# Side-chain swaps in a minibinder for an HD domain-containing protein

The target is an HD domain-containing protein from Bacteriovoracales, possibly a single domain of it.

Target sequence: MNTIKPPHKCGVIKSLIKYDLKETIYRSKMALTRRSASYINSVEWSIPKSEKVQNIIALADKLYDGPLFNHGIRSYAFGKILMSLNDEKVDNEVFFIGSLLHDLGLIKDCTGTTFELVGADDACAHCKDILTPRQLDIIHEMILLHGAIGHAENKSNELKYLHYGAGVDVADLWSHRLNEKNYSEVYAKYPSQGHIPYMIDLLKKRMNENPNMYLSTVINLGFLGKMKSKERS

Starting binder sequence: SEEEREEEEEVERKVLKFLSEKYPDVDAIFNIDGSDPEVQKLFKYLLKHIKKFSKNELVFRLMALLIIIILSN

Folding the sequences together gives this model.
């Protein structure tokens, strides 16, 4: 079982300071050189075409009852854009499926466990007859760790770029690394549908069910403020 | 003003140059030795400019980090 233990408050604070400094350095370098992020053609974040992907899209459409469907696709899209900018690669079908299904645990009762683990187990259960054991292991890790600020960057590219893409979509983490046209195009194609307040409500429910989950510590230290700042923008 | 913007950019350039020369990986910044004379020079430089550029994110974030590092020594 590869669950992340609830972090000490100091460890989360250090991770947030590290993020802020790293991204501030990036913004300063771009501003000083008068550069902006390259535009990435929409073909790079197109949905993979296969029967298994279409079946998973149909499944997710039935399971999600609100903005989480588009959130999953936008997480994929932002992740694909960021990996193109960094010249990195993933298994596209695994990355799409893991990204689309990554929040299944948010809509389920997670008493006694974490929504990340429930979601990871659920996604793998739905995919066990269509993906290889290795692909299932990747998806399980993606979903289990997708919110692990400070930890997700040192694992598979599938996890790394889901973490980045979901971070863009939920809290505008790393949004400044995207060309503005790419950012607006993703939202034009996959509208928000009020995803921020919807997801805040779900996260609060999951926190009430398990106050010791990793994200409870992160939310209590101000991550909710970043989500609300994005909603108002 | 344009003069203030250019001064602010020069501060940013000097800070970024120092960081890239001494700490090419941002993770290394969290292991900075607060007693290092070069770190003390950087801290004094930031102190000189913080009053005028306190809203500059690079100056503010790095100043906050260096205060933490120096107090922990």
């Amino acid at each position: 079982m590869n669950t992340i233990k609830p972090p000490h408050k100091c460890g989360v604070i250090k991770s947030l300071i590290k993020y802020d400094l790293k991204e501030t350095i990036y913004r300063s370098k771009m501003a000083l050189t008068r550069r902006s992020a390259s535009y990435i053609n929409s073909v790079e974040w197109s949905i993979p075409k296969s029967e298994k992907v279409q079946n998973i899209i149909a499944l997710a459409d039935k399971l999600y009852d609100g903005p989480l469907f588009n959130h999953g696709i936008r997480s994929y899209a932002f992740g694909k854009i960021l990996m193109s900018l960094n010249d990195e690669k993933v298994d596209n079908e695994v990355f799409f499926i893991g990204s689309l299904l990554h929040d299944l645990g948010l809509i389920k009762d997670c008493t006694g466990t974490t929504f990340e683990l429930v979601g990871a187990d659920d996604a793998c259960a739905h995919c066990k007859d269509i993906l290889t054991p290795r692909q299932l292991d990747i998806i399980h890790e993606m979903i289990l760790l997708h919110g692990a600020i400070g930890h997700a960057e040192n694992k598979s590219n599938e996890l790394k770029y889901l973490h980045y893409g979901a971070g863009v979509d939920v809290a505008d983490l790393w949004s400044h690394r995207l060309n503005e046209k790419n950012y607006s195009e993703v939202y034009a194609k996959y509208p928000s549908q009020g995803h921020i307040p919807y997801m805040i409500d779900l996260l609060k429910k999951r926190m009430n069910e398990n106050p010791n989950m990793y994200l409870s510590t992160v939310i209590n230290l101000g991550f909710l403020g970043k989500m609300k700042s994005k909603e108002r923008s | 003003s344009e003069e203030e913007r250019e001064e602010e950019e020069e501060v940013e350039r000097k800070v970024l140059k120092f960081l890239s020369e001494k700490y090419p990986d941002v993770d290394a910044i969290f292991n900075i030795d607060g007693s290092d004379p070069e770190v003390q020079k950087l801290f004094k430089y930031l102190l000189k400019h913080i009053k005028k550029f306190s809203k500059n994110e690079l100056v503010f974030r790095l100043m906050a980090l260096l205060i933490i590092i120096i107090l922990s020594n």

Every structure and every effect on binding here is computed from a predicted interface, and none is measured.

## Round 1: R61H

In brief, what is the predicted binding consequence of R61H?

A decline. R61, on binder helix 4, lies against target D20 and forms a salt bridge with it. With histidine, the binder cannot be placed reliably. Shorter and mostly uncharged, histidine is probably a poorer partner for the aspartate.

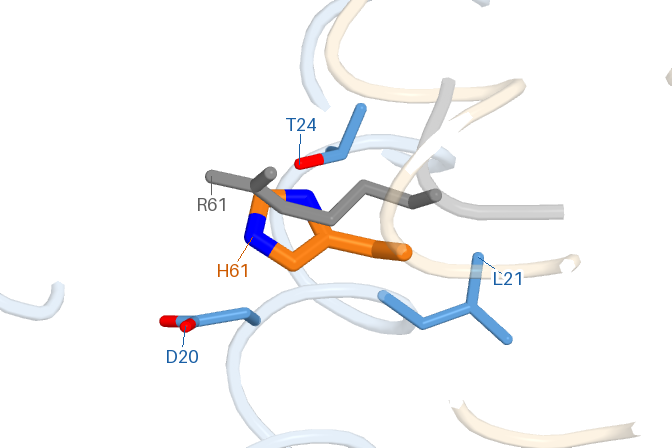
R61H near target D20, L21 and T24, with the old side chain gray, the new one orange and target residues blue. Each close-up shows one of several predicted models, with close polar atoms joined by dashes; the description keeps to bonds found in a majority of the models.

## Round 2: L62R

Put plainly, is L62R predicted to help or harm binding?

It harms, badly. Binder L62, on helix 4, only grazes target L21, yet the arginine variant has no dependable pose. A long, charged side chain may be hard to accommodate beside that nonpolar residue.

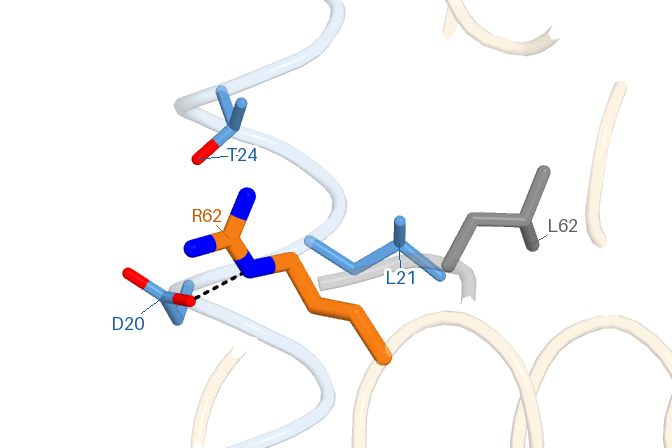
L62R near target D20, L21 and T24.

## Round 3: D27E

How is D27E expected to fare against the best design so far?

About equally. Either acid at this position on binder helix 2 forms a salt bridge with target K18, suggesting that charge matters more than length. Binder V26 gains contact with target K18, and binder F30 with target K14, to no clear benefit. The swap is not kept.

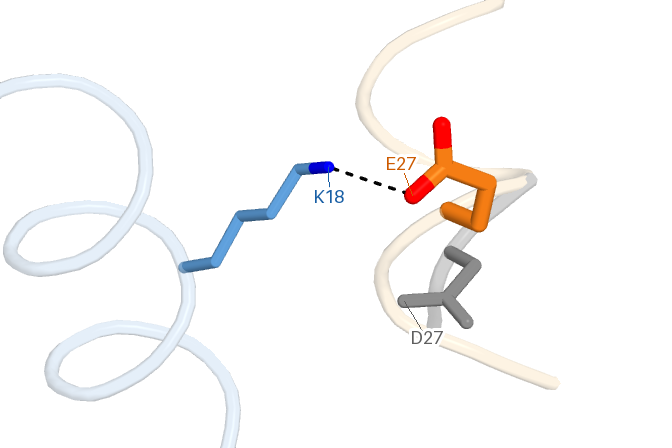
D27E beside target K18.

## Round 4: E57L

What does E57L do to predicted binding?

It causes a large decline. E57, on binder helix 4, forms a salt bridge with target R27, and the leucine variant cannot be positioned with confidence. The lost charge need not be the cause: leucine itself may suit this site poorly, and the contacts leave the matter open.

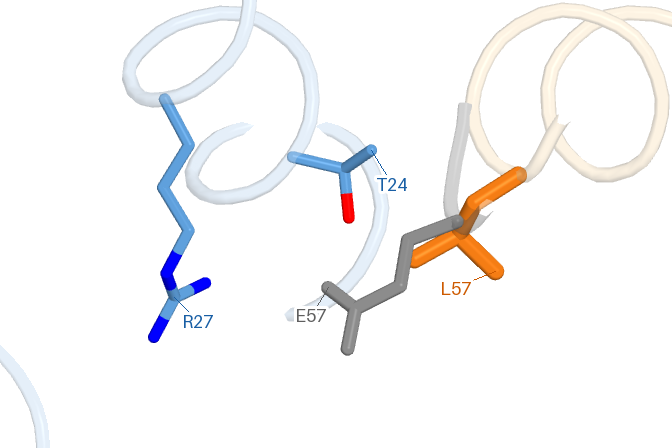
E57L near target T24 and R27.

## Round 5: L16Y

Does L16Y help or harm modelled binding?

It does substantial harm. L16, on binder helix 1, nestles against target I25, S28 and K29. Tyrosine leaves the binding arrangement uncertain, perhaps because its larger ring and polar tip do not fit where leucine does.

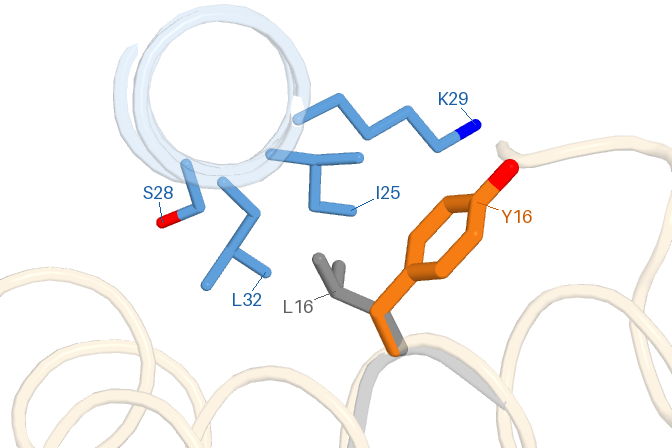
L16Y overlaid on the earlier design's pose, near target I25, S28, K29 and L32.

## Round 6: V26A

How does V26A compare with the best design so far in the prediction?

It fares far worse. V26, on binder helix 2, rests against target K22, whose long hydrocarbon stem offers a nonpolar surface. No reliable pose emerges with alanine, which is probably too small to fill that space.

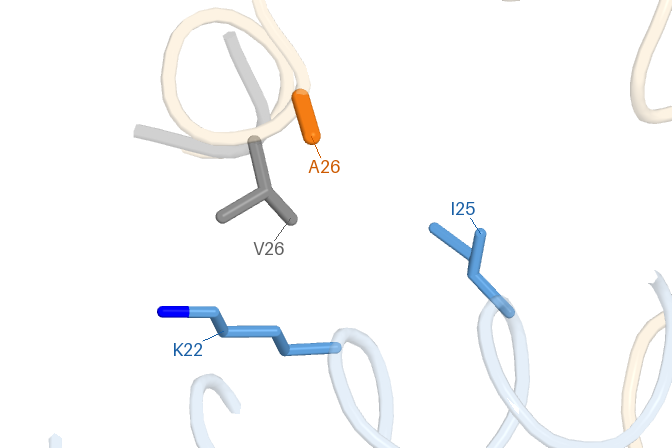
V26A overlaid on the earlier design's pose, near target K22 and I25.

## Round 7: F30M

Briefly, what is the computed effect of F30M on binding?

A large improvement. F30, on binder helix 2, contacts target I17 and K18. Methionine keeps those partners and also reaches target K14. Its flexible, nonpolar chain may follow the target helix more closely than a rigid ring can. Reaching K14 is unlikely to be the whole reason, since phenylalanine also does so in round 3. F30M is carried forward.

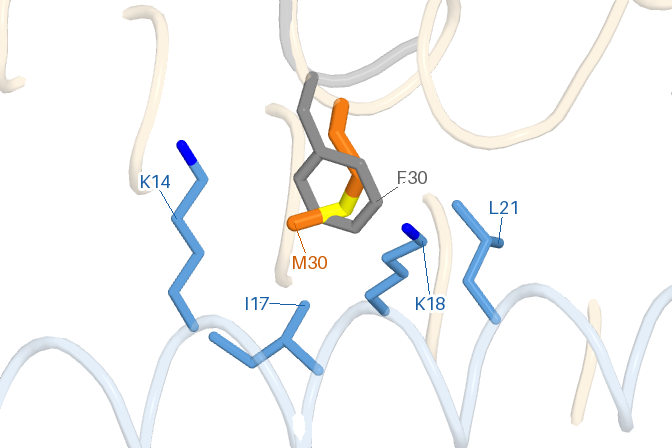
F30M among target K14, I17, K18 and L21.

## Round 8: L62E

Is L62E expected to help or harm binding?

It harms, relative to the F30M design. Where binder L62 only brushes target L21, glutamate lies against target T24 and hydrogen-bonds to S28.

Other contacts shift too. Binder E12, L58 and L65 gain packing with target S28, R27 and D20, respectively. Binder L16 loses target S28, binder R61 loses target T24, and binder E57 loses its bridge to target R27. The new hydrogen bond may not repay the cost of moving a charge into the interface and rearranging its neighbors.

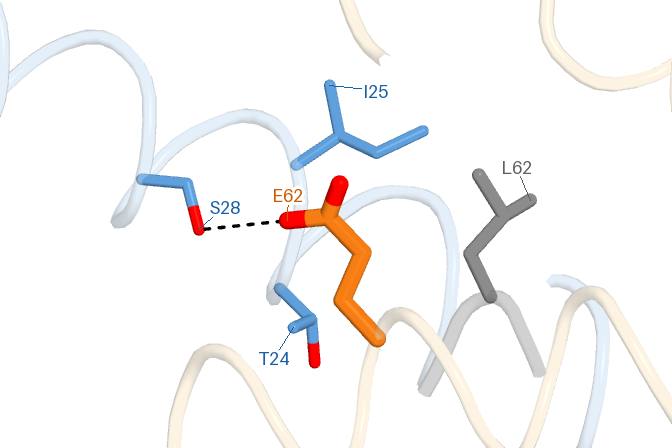
L62E near target T24, I25 and S28, with the old binder overlaid on the new pose.

## Round 9: E12M

In short, what is the predicted consequence of E12M for binding?

An improvement. In the best design so far, E12 on binder helix 1 hydrogen-bonds to target S28 and touches L32. Methionine gives up the hydrogen bond and packs against both, plausibly a better match for the nonpolar L32.

Meanwhile, binder L58 moves from target T24 to R27, binder L62 takes up contact with T24, and binder R61 comes near the like-charged R27. E12M is carried forward alongside F30M.

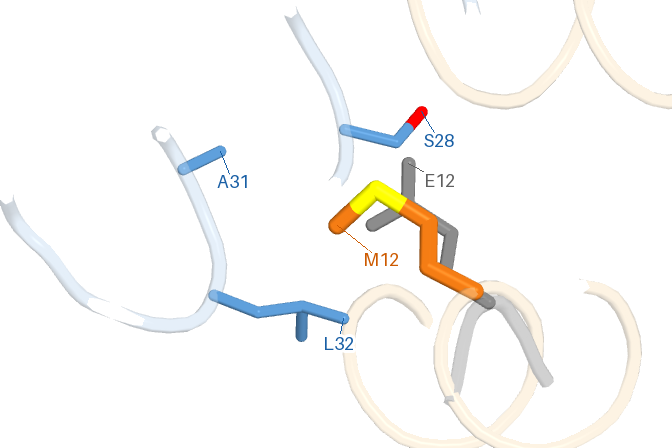
E12M near target S28, A31 and L32.

## Round 10: M12I

Put simply, does M12I help or harm computed binding?

Neither, really. Isoleucine meets target S28 and L32 just as binder M12 does, so this patch seems to accept nonpolar side chains of different shapes. Methionine stays.

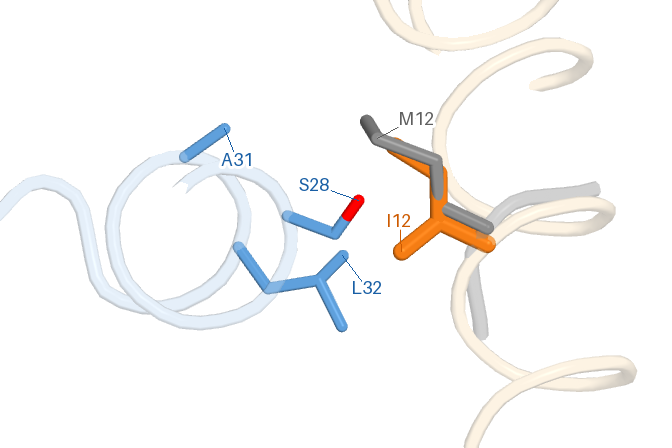
M12I near target S28, A31 and L32.

## Round 11: L16D

How is L16D predicted to fare beside the best design so far?

Much worse. Binder L16 covers target I25, S28 and K29, whereas the aspartate variant has no trustworthy placement. A short, charged group probably cannot replace that nonpolar packing, even with the positive K29 nearby.

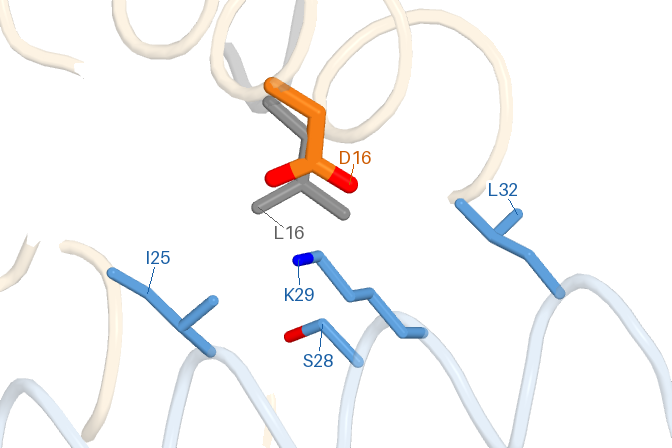
L16D overlaid on the earlier design's pose, near target I25, S28, K29 and L32.

## Round 12: L58F

In a word or two, what is the modelled effect of L58F on binding?

A decline. Leucine and phenylalanine both lean on target R27 from binder helix 4. With the ring present, binder E57 loses its salt bridge to R27, and binder R61 no longer sits near that like charge. The extra bulk may disturb the fit around R27, though these opposing changes do not establish a cause.

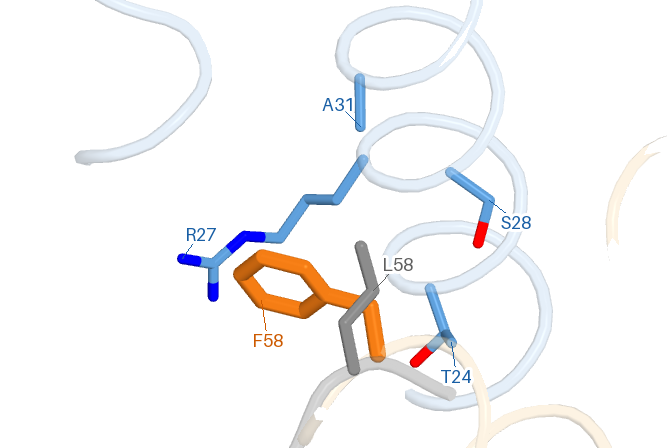
L58F near target T24, R27, S28 and A31.

## Round 13: E57P

Is E57P predicted to help binding or harm it?

Neither, to any clear degree. Binder E57's salt bridge to target R27 disappears, and proline makes no lasting contact with the target. Binder R61 also ceases to sit near R27, so reduced repulsion may offset the loss.

The bridge therefore looks dispensable in this design, and its loss alone is a weak explanation for E57L or L58F. Glutamate is retained.

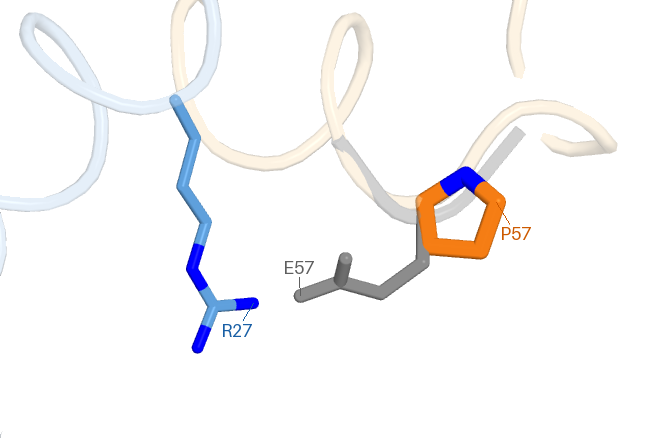
E57P beside target R27.

## Round 14: I29R

How does I29R fare in the prediction, compared with the best design so far?

It fares worse. I29, on binder helix 2, sits against target L21, while arginine finds no consistent partner. Binder D27 trades its bridge to target K18 for contact with target K22, which binder V26 loses.

A backbone hydrogen bond from binder A28 to target K18 appears, as does contact between binder L65 and target L21. These apparently cannot make up for the original nonpolar fit.

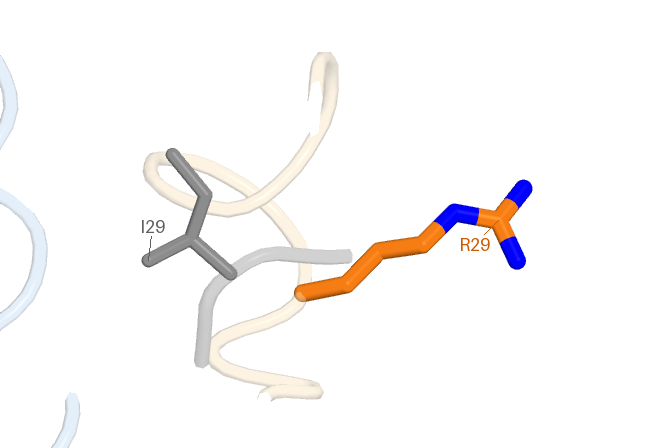
I29R with the old binder overlaid on the new pose and no target residue near enough to draw.

## Round 15: L16Q

Briefly, what is the expected binding consequence of L16Q?

A decline. Binder L16's packing with target I25, S28 and K29 gives way to glancing contact with K29 and L32, although binder L65 gains target L21. Glutamine is close to leucine in size but polar. Together with the tyrosine and aspartate swaps, this suggests that the site needs a nonpolar side chain of moderate size.

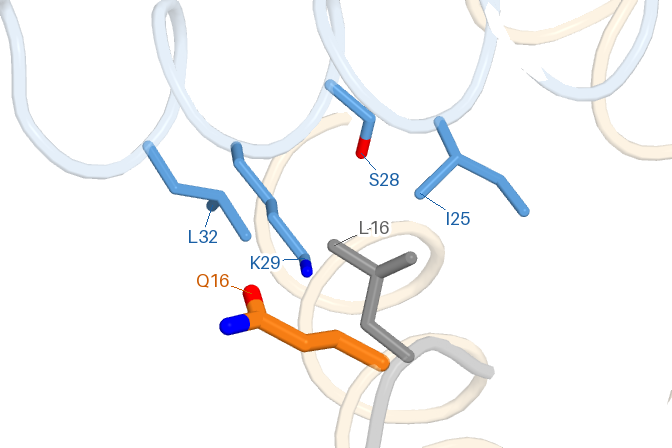
L16Q near target I25, S28, K29 and L32.

## Round 16: L58D

Does L58D help or harm predicted binding?

It harms. Aspartate keeps binder L58's contact with target R27 and adds a salt bridge to it, while binder L65 gains target L21. However, binder E57 loses its own bridge to R27. The swap seems merely to relocate a charge pair while giving up leucine's nonpolar surface.

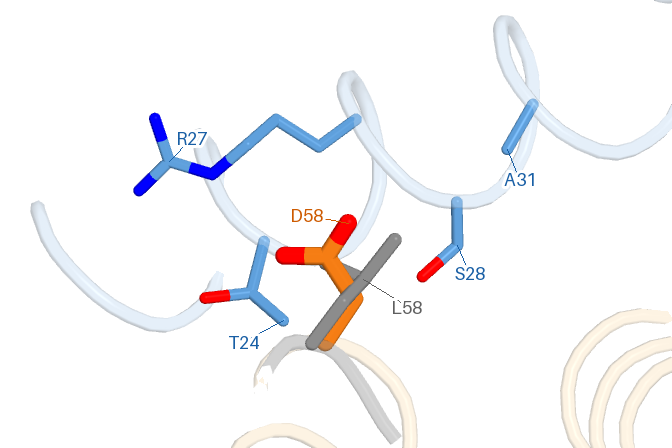
L58D near target T24, R27, S28 and A31.

## The resulting design

The best design overall carries F30M and E12M. Its modelled interface is confident, and it is predicted to bind far better than the starting binder.

Final binder sequence: SEEEREEEEEVMRKVLKFLSEKYPDVDAIMNIDGSDPEVQKLFKYLLKHIKKFSKNELVFRLMALLIIIILSN

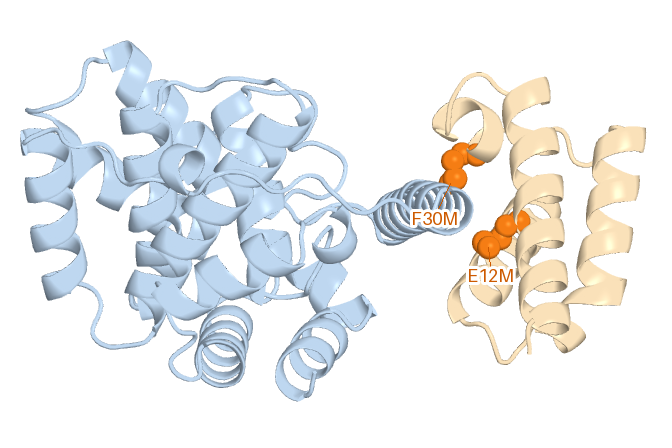
The whole final complex, with the target pale blue, the binder pale orange and the swapped side chains M12 and M30 as orange spheres.

## What this target wants from a binder

The predictions favor nonpolar, nonaromatic side chains along the target's helical stretch from I17 to L32. On binder helix 1, that means leucine at 16 against target I25, S28 and K29, and methionine or isoleucine at 12 against target S28 and L32. On binder helix 2, V26 and I29 cover the area around target L21 and K22, while M30, the source of the largest gain, meets target I17 and K18. On binder helix 4, leucines at 58 and 62 suit target R27 and T24.

Salt bridges accompany this packing. The predictions favor arginine over histidine at binder 61, opposite target D20, and accept either acid at binder 27, opposite target K18. Binder E9 pairs with target R34, though no swap tests it. Binder 57 tolerates glutamate or proline, but leucine fares badly there.

The changes to avoid, by these predictions, are charge at binder 16, 29, 58 or 62, a polar amide at 16, aromatic bulk at 16, 30 or 58, and a smaller side chain at 26. A new hydrogen bond or salt bridge is worth judging alongside the contacts it displaces.